# Side-chain requirements for a minibinder to a Nitrospira CREG-like protein

A surface that mixes exposed hydrocarbon with charged and hydrogen-bonding groups poses a chemical problem: a binder must cover the first without stripping water from the others and leaving them unpaired. The site considered here, on a CREG-like beta-barrel domain-containing protein from Nitrospira, is such a surface, and its partner is a helical minibinder of 76 residues. All structures and binding effects described below are predicted by computation, and none is measured.

Target sequence: MPMPDAMSNEEIVAAWRSLAEQTRTGVLLTLRNGHPFGSHVPYLLGDDWSRVYLHLSRLALHTQHLLEDARVSLFLAEPDKPGKNPLALQRINLQGTASILPPTDMAYESVKQRYLAKFPQSQMMFGFGDFALWELRMQDAHLVLGFGQAYQARSTTPGQWQHQKPDTKS

Starting binder sequence: SKTVPELIPDVKQLTKTIFKIMDAQAASEDASPQMLKFIKDRKPKFKEIFKQVKKGKLDPAVVKGGLEDYAAEVQN

Each candidate is made from, and compared with, the baseline, meaning the best design up to that point. Substitutions are always in the binder.

## 1. Glu73→Ser

Glu73→Ser is predicted to lower affinity and is set aside. In helix 3, the glutamate lies against target Leu56, Ser57 and Phe131 and hydrogen-bonds to target His62 and the Ser57 backbone. Serine is probably too short to span these partners, but the candidate cannot be placed reliably, so its contacts are unknown.

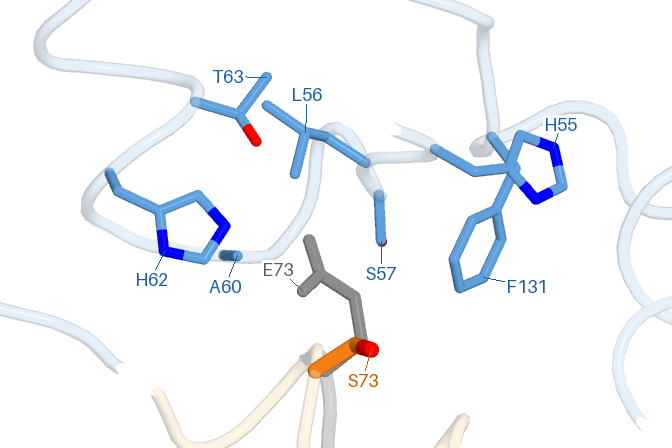
Glu73→Ser near target Ser57, His62 and Phe131, with the old side chain gray, the new one orange and target residues blue. Each close-up shows one of several predicted models, with close polar atoms joined by dashes; only those that persist from model to model count as bonds in the text.

## 2. Phe38→Asp

For Phe38→Asp, the computed verdict is an improved binder, which becomes the baseline. The helix 2 phenylalanine covers target Leu59, Gly129 and Asp130. Aspartate keeps the Asp130 contact and forms a salt bridge with target Arg58, while binder Ser32 gains a hydrogen bond to target Gln64. Pairing the arginine's charge appears to be worth more here than aromatic bulk.

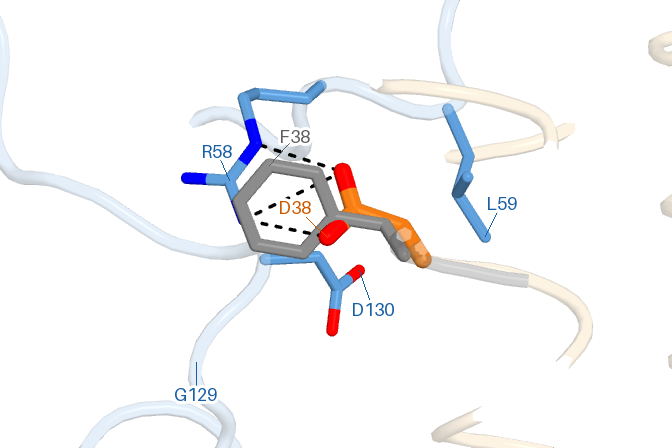
Phe38→Asp beside target Arg58, Leu59 and Asp130.

## 3. Val74→Arg

With Val74→Arg, the modelled interface is likely worse than the baseline's, so valine stays. Both side chains reach target Leu59 from helix 3, but arginine brings a charge to a nonpolar neighbour. The binder also loses its contacts with target Arg32 and Gln64, and new ones from helix 2 to target Met124, Gly127 and Phe128 apparently do not compensate.

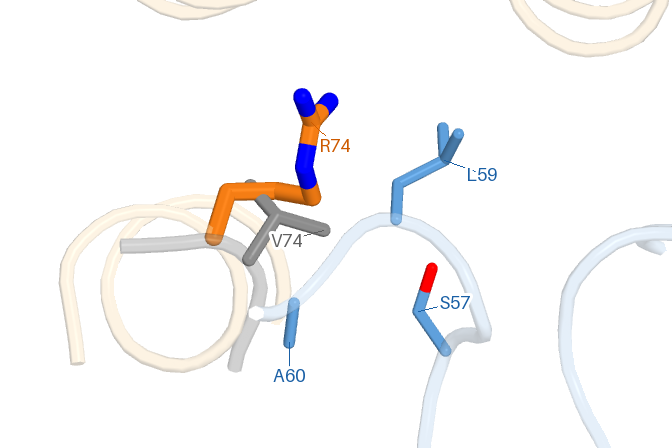
Val74→Arg beside target Ser57, Leu59 and Ala60.

## 4. Tyr70→Lys

Tyr70→Lys is classed as affinity-lowering in the prediction and is not kept. The helix 3 tyrosine sits among target Met125, Phe128 and Phe131 and hydrogen-bonds to target Asp130. Lysine still meets both phenylalanines and forms a salt bridge with Asp130, but loses Met125. A charge pair seems a poor exchange for a ring that supplies both broad packing and a polar tip.

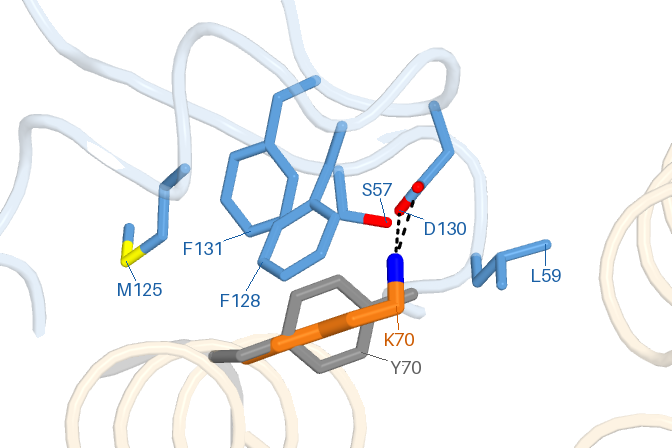
Tyr70→Lys among target Met125, Phe128, Asp130 and Phe131.

## 5. Gln25→Ile/Val74→Ile

The verdict on Gln25→Ile/Val74→Ile is improved predicted binding, and both substitutions are carried forward. Position 25, in helix 1, trades contact with target Leu61 for a glancing approach to target Leu59, which position 74 continues to meet. Binder Gln34 now reaches target Arg58, while binder Ser32 loses its hydrogen bond. Extra hydrocarbon around Leu59 may explain the gain, though neither substitution can be credited alone.

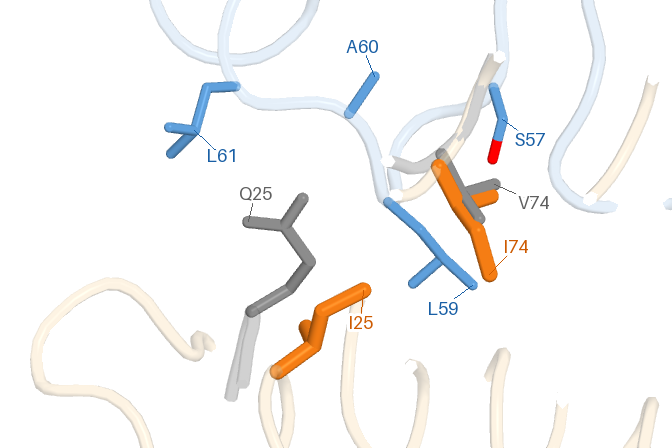
Gln25→Ile/Val74→Ile around target Leu59, Ala60 and Leu61.

## 6. Arg42→Trp/Tyr70→Trp

Against the target, Arg42→Trp/Tyr70→Trp is expected to fare far worse than the baseline, which stands. Position 42, in helix 2, keeps target Phe128 and adds a hydrogen bond to target Asp130. Binder Trp70 preserves most of the tyrosine's contacts, including its hydrogen bond, and adds target Leu59. These contacts do not explain the loss, although two bulky indoles might crowd the same loop.

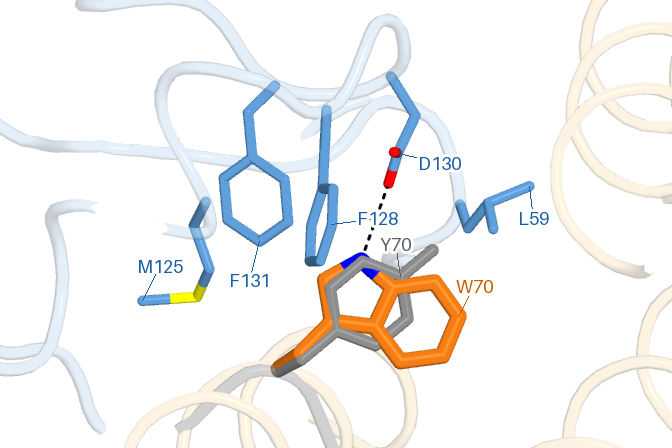
Tyr70→Trp among target Leu59, Phe128, Asp130 and Phe131.

## 7. Glu73→Phe

Glu73→Phe is predicted to lower affinity sharply and is rejected. The ring retains target Phe131 and finds target Pro42 and Met125, but gives up target Leu56, Ser57, Ala60 and His62. Both of the glutamate's hydrogen bonds disappear, and nonpolar contact seems unable to replace them.

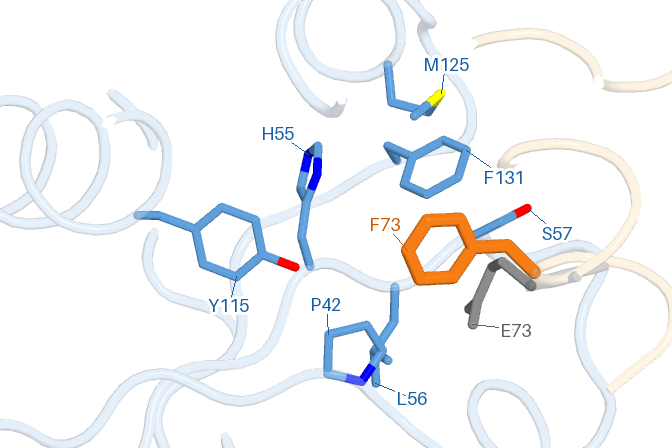
Glu73→Phe near target Pro42, Ser57, Met125 and Phe131.

## 8. Met35→Phe

For Met35→Phe, the computed verdict is a severely impaired binder, so methionine remains. Either residue touches target Leu59 and Gln64 from helix 2. Elsewhere, binder Gln34 leaves target Arg58, and binder Asn76 gains a backbone hydrogen bond to target Leu61. These changes hardly account for so large an effect; perhaps a rigid ring fits poorly where a flexible chain can adapt.

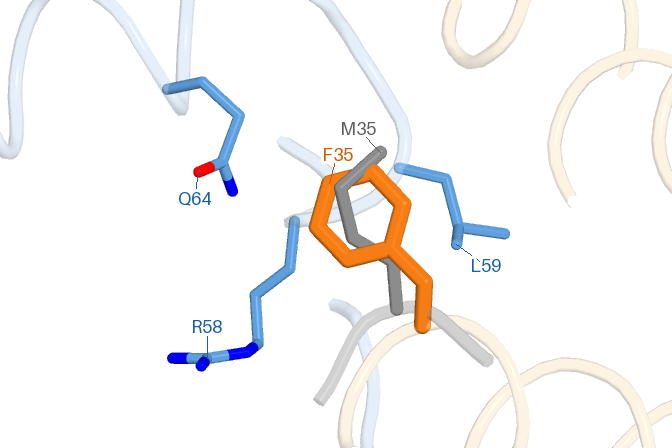
Met35→Phe beside target Arg58, Leu59 and Gln64.

## 9. Gly66→Met/Tyr70→Arg

The interface modelled for Gly66→Met/Tyr70→Arg is likely far worse than the baseline's, and the pair is dropped. Where glycine makes little contact from helix 3, methionine reaches target Met124, Met125 and Phe128. Arginine, like lysine before it, pairs with target Asp130 and loses Met125. That parallel suggests that removing the tyrosine contributes, but the two effects are not separated.

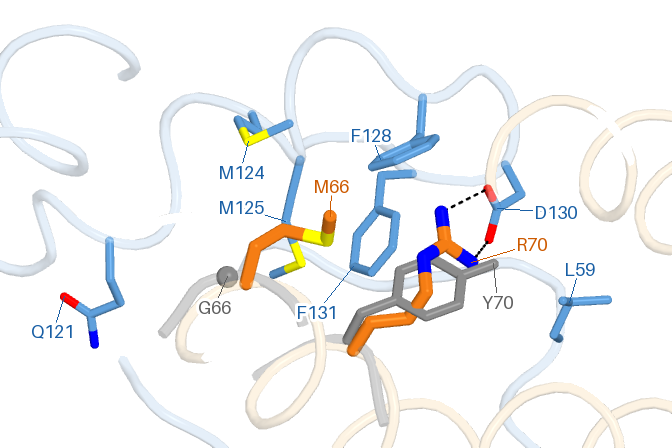
Gly66→Met/Tyr70→Arg facing target Met124, Met125, Phe128 and Asp130.

## 10. Gly66→Trp

Gly66→Trp is predicted to preserve affinity, leaving the baseline unchanged. Glycine only grazes target Gln121, Met124 and Met125, whereas tryptophan rests on Met124. There seems to be room for a large side chain, but little reward for covering this methionine.

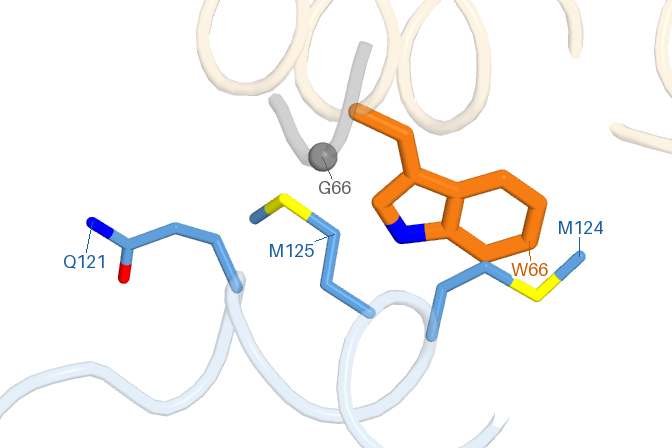
Gly66→Trp beside target Gln121, Met124 and Met125.

## 11. Asp30→Phe/Ile39→Phe

The verdict on Asp30→Phe/Ile39→Phe is greatly impaired predicted binding, and neither substitution is kept. Loop position 30 loses target Leu61 and only brushes target Arg32, while position 39 in helix 2 stays on target Leu59. Binder Met35 also loses target Gln64, and binder Tyr70 its hydrogen bond to target Asp130. One or both rings may therefore disturb the wider fit.

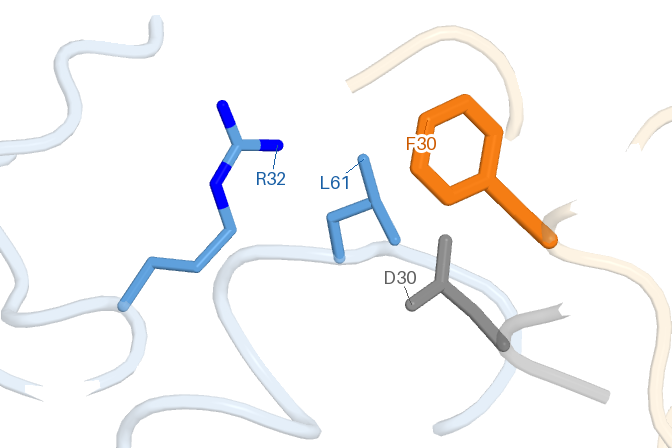
Asp30→Phe near target Arg32 and Leu61.

## 12. Gly65→Thr

With Gly65→Thr, the computed interface is likely equal to the baseline's, and glycine is retained. Threonine turns a marginal approach from helix 3 to target Gln121 into direct packing, but binder Asp69 stops packing against that same glutamine. The two changes may simply cancel.

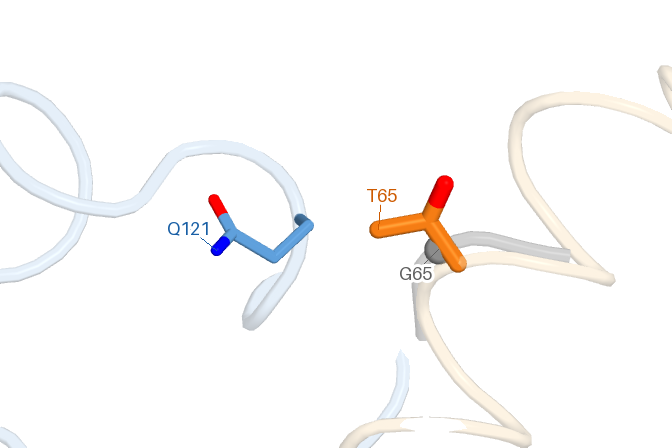
Gly65→Thr beside target Gln121.

## 13. Gln34→Arg

Gln34→Arg is classed as affinity-preserving in the prediction and is not adopted. Both residues lie against target Arg58 from helix 2, although arginine brings two positive charges close together. Solvent or binder Asp38 may soften the repulsion.

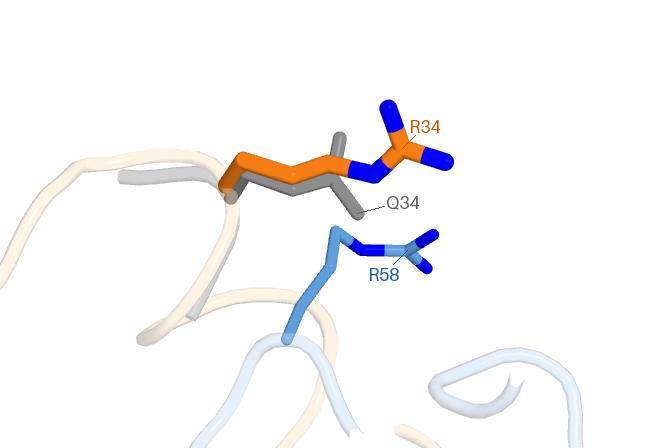
Gln34→Arg beside target Arg58.

## 14. Ile39→Val/Arg42→Ile

For Ile39→Val/Arg42→Ile, the computed verdict is an equivalent binder, so the baseline holds. Valine still meets target Leu59, while position 42 shifts from target Phe128 to Asp130. Binder Met22 and Lys45 pick up contacts with Leu59 and Phe128 respectively, possibly making up for the shorter side chains.

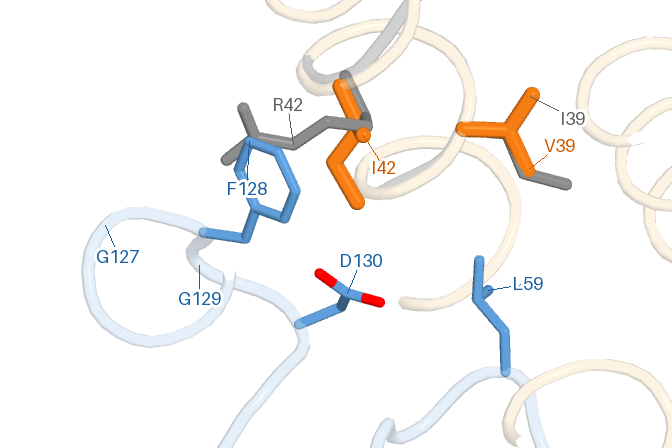
Ile39→Val/Arg42→Ile near target Leu59, Phe128 and Asp130.

## 15. Glu73→Leu

Glu73→Leu is expected to give a far worse interface than the baseline and is discarded. Of the glutamate's partners, leucine keeps only target Phe131, and its side chain cannot hydrogen-bond to target Ser57 or His62. Together with serine and phenylalanine, it suggests that this position needs both reach and hydrogen-bond acceptors.

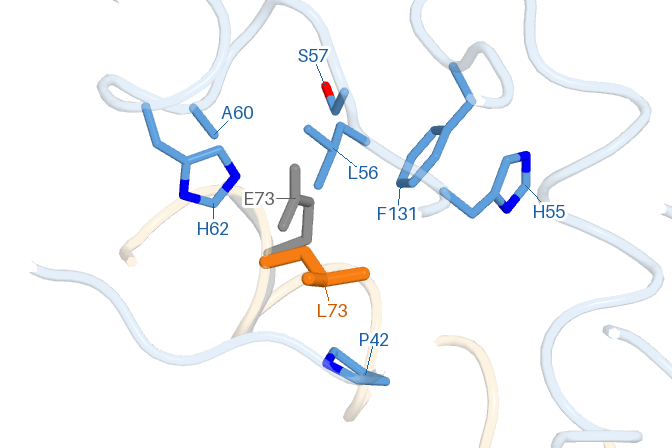
Glu73→Leu near target Ser57, His62 and Phe131.

## 16. Gly65→Arg

Gly65→Arg is predicted to leave affinity about the same and is not carried forward. Arginine settles against target Gln121, which glycine scarcely reaches. As threonine behaves similarly, this position appears peripheral and tolerant of added size or positive charge.

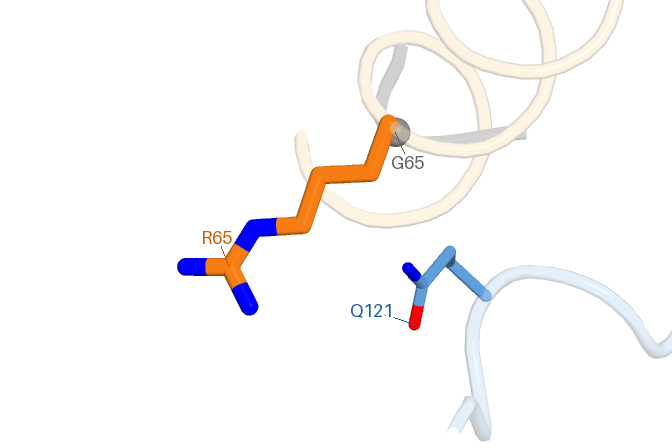
Gly65→Arg beside target Gln121.

## 17. Ile49→Met/Ile74→Tyr

The verdict on Ile49→Met/Ile74→Tyr is much weaker predicted binding, and both isoleucines stay. Position 49, in helix 2, keeps target Met124 but loses target Phe128. Binder Tyr74 retains target Leu59 and adds target Ser57, Phe131 and a hydrogen bond to Asp130, against which binder Tyr70 no longer packs. Either the lost Phe128 contact or crowding between the tyrosines could be responsible.

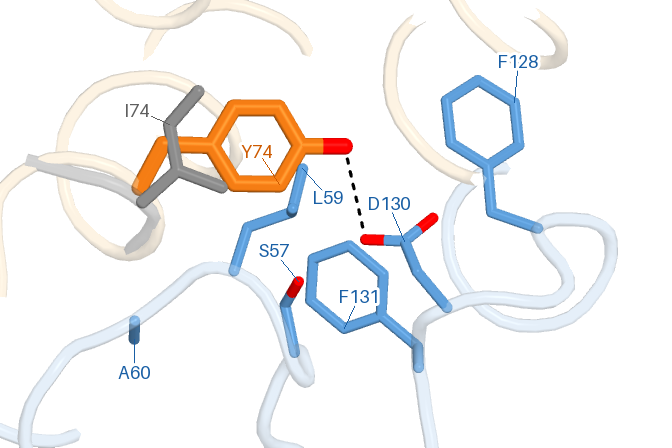
Ile74→Tyr among target Ser57, Leu59, Asp130 and Phe131.

## 18. Asp69→Phe

With Asp69→Phe, the modelled interface is likely better than the baseline's, and the substitution is kept. The helix 3 aspartate touches and hydrogen-bonds to target Gln121. Phenylalanine gives up that bond but maintains the packing and extends it to target Phe119. The aromatic contact plausibly outweighs both the bond and the loss of binder Tyr70's packing against target Asp130.

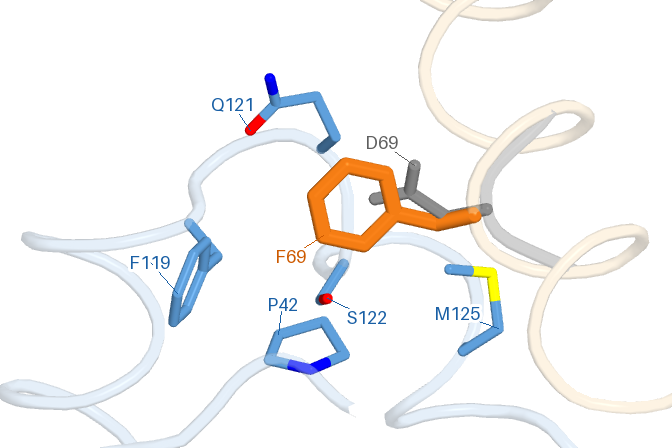
Asp69→Phe near target Phe119, Gln121 and Met125.

## The best design and what the target favors

The best design carries Gln25→Ile/Phe38→Asp/Asp69→Phe/Val74→Ile. It is predicted to bind far better than the start, and its interface is modelled with confidence.

Final binder sequence: SKTVPELIPDVKQLTKTIFKIMDAIAASEDASPQMLKDIKDRKPKFKEIFKQVKKGKLDPAVVKGGLEFYAAEIQN

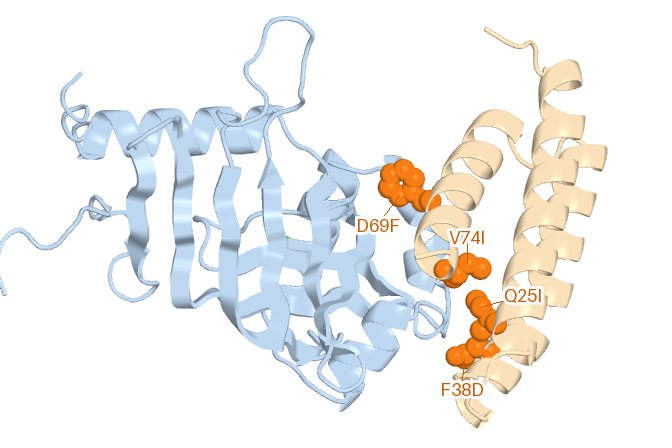
The final complex, with the target pale blue, the binder pale orange and side chains that differ from the start as orange spheres.

The predictions favor two anchors on helix 3: glutamate at 73, reaching target His62 and the Ser57 backbone, and tyrosine at 70, joining nonpolar packing to a hydrogen bond with target Asp130. They also favor aspartate at 38 opposite target Arg58, and phenylalanine at 69 beside target Phe119. Around target Leu59, the preferred set is nonpolar and moderate in size, with methionine at 35, isoleucine or possibly valine at 39, and isoleucines at 25 and 74, the last two supported only as a pair.

Binder positions 34, 65 and 66 accept the single substitutions tried without predicted benefit. The predictions argue against shortening Glu73 or making it hydrophobic, against positive charge at 70 or 74, and against phenylalanine at 35. New or larger rings at 30, 39, 42, 70 and 74 also warrant caution, although that evidence comes from paired substitutions.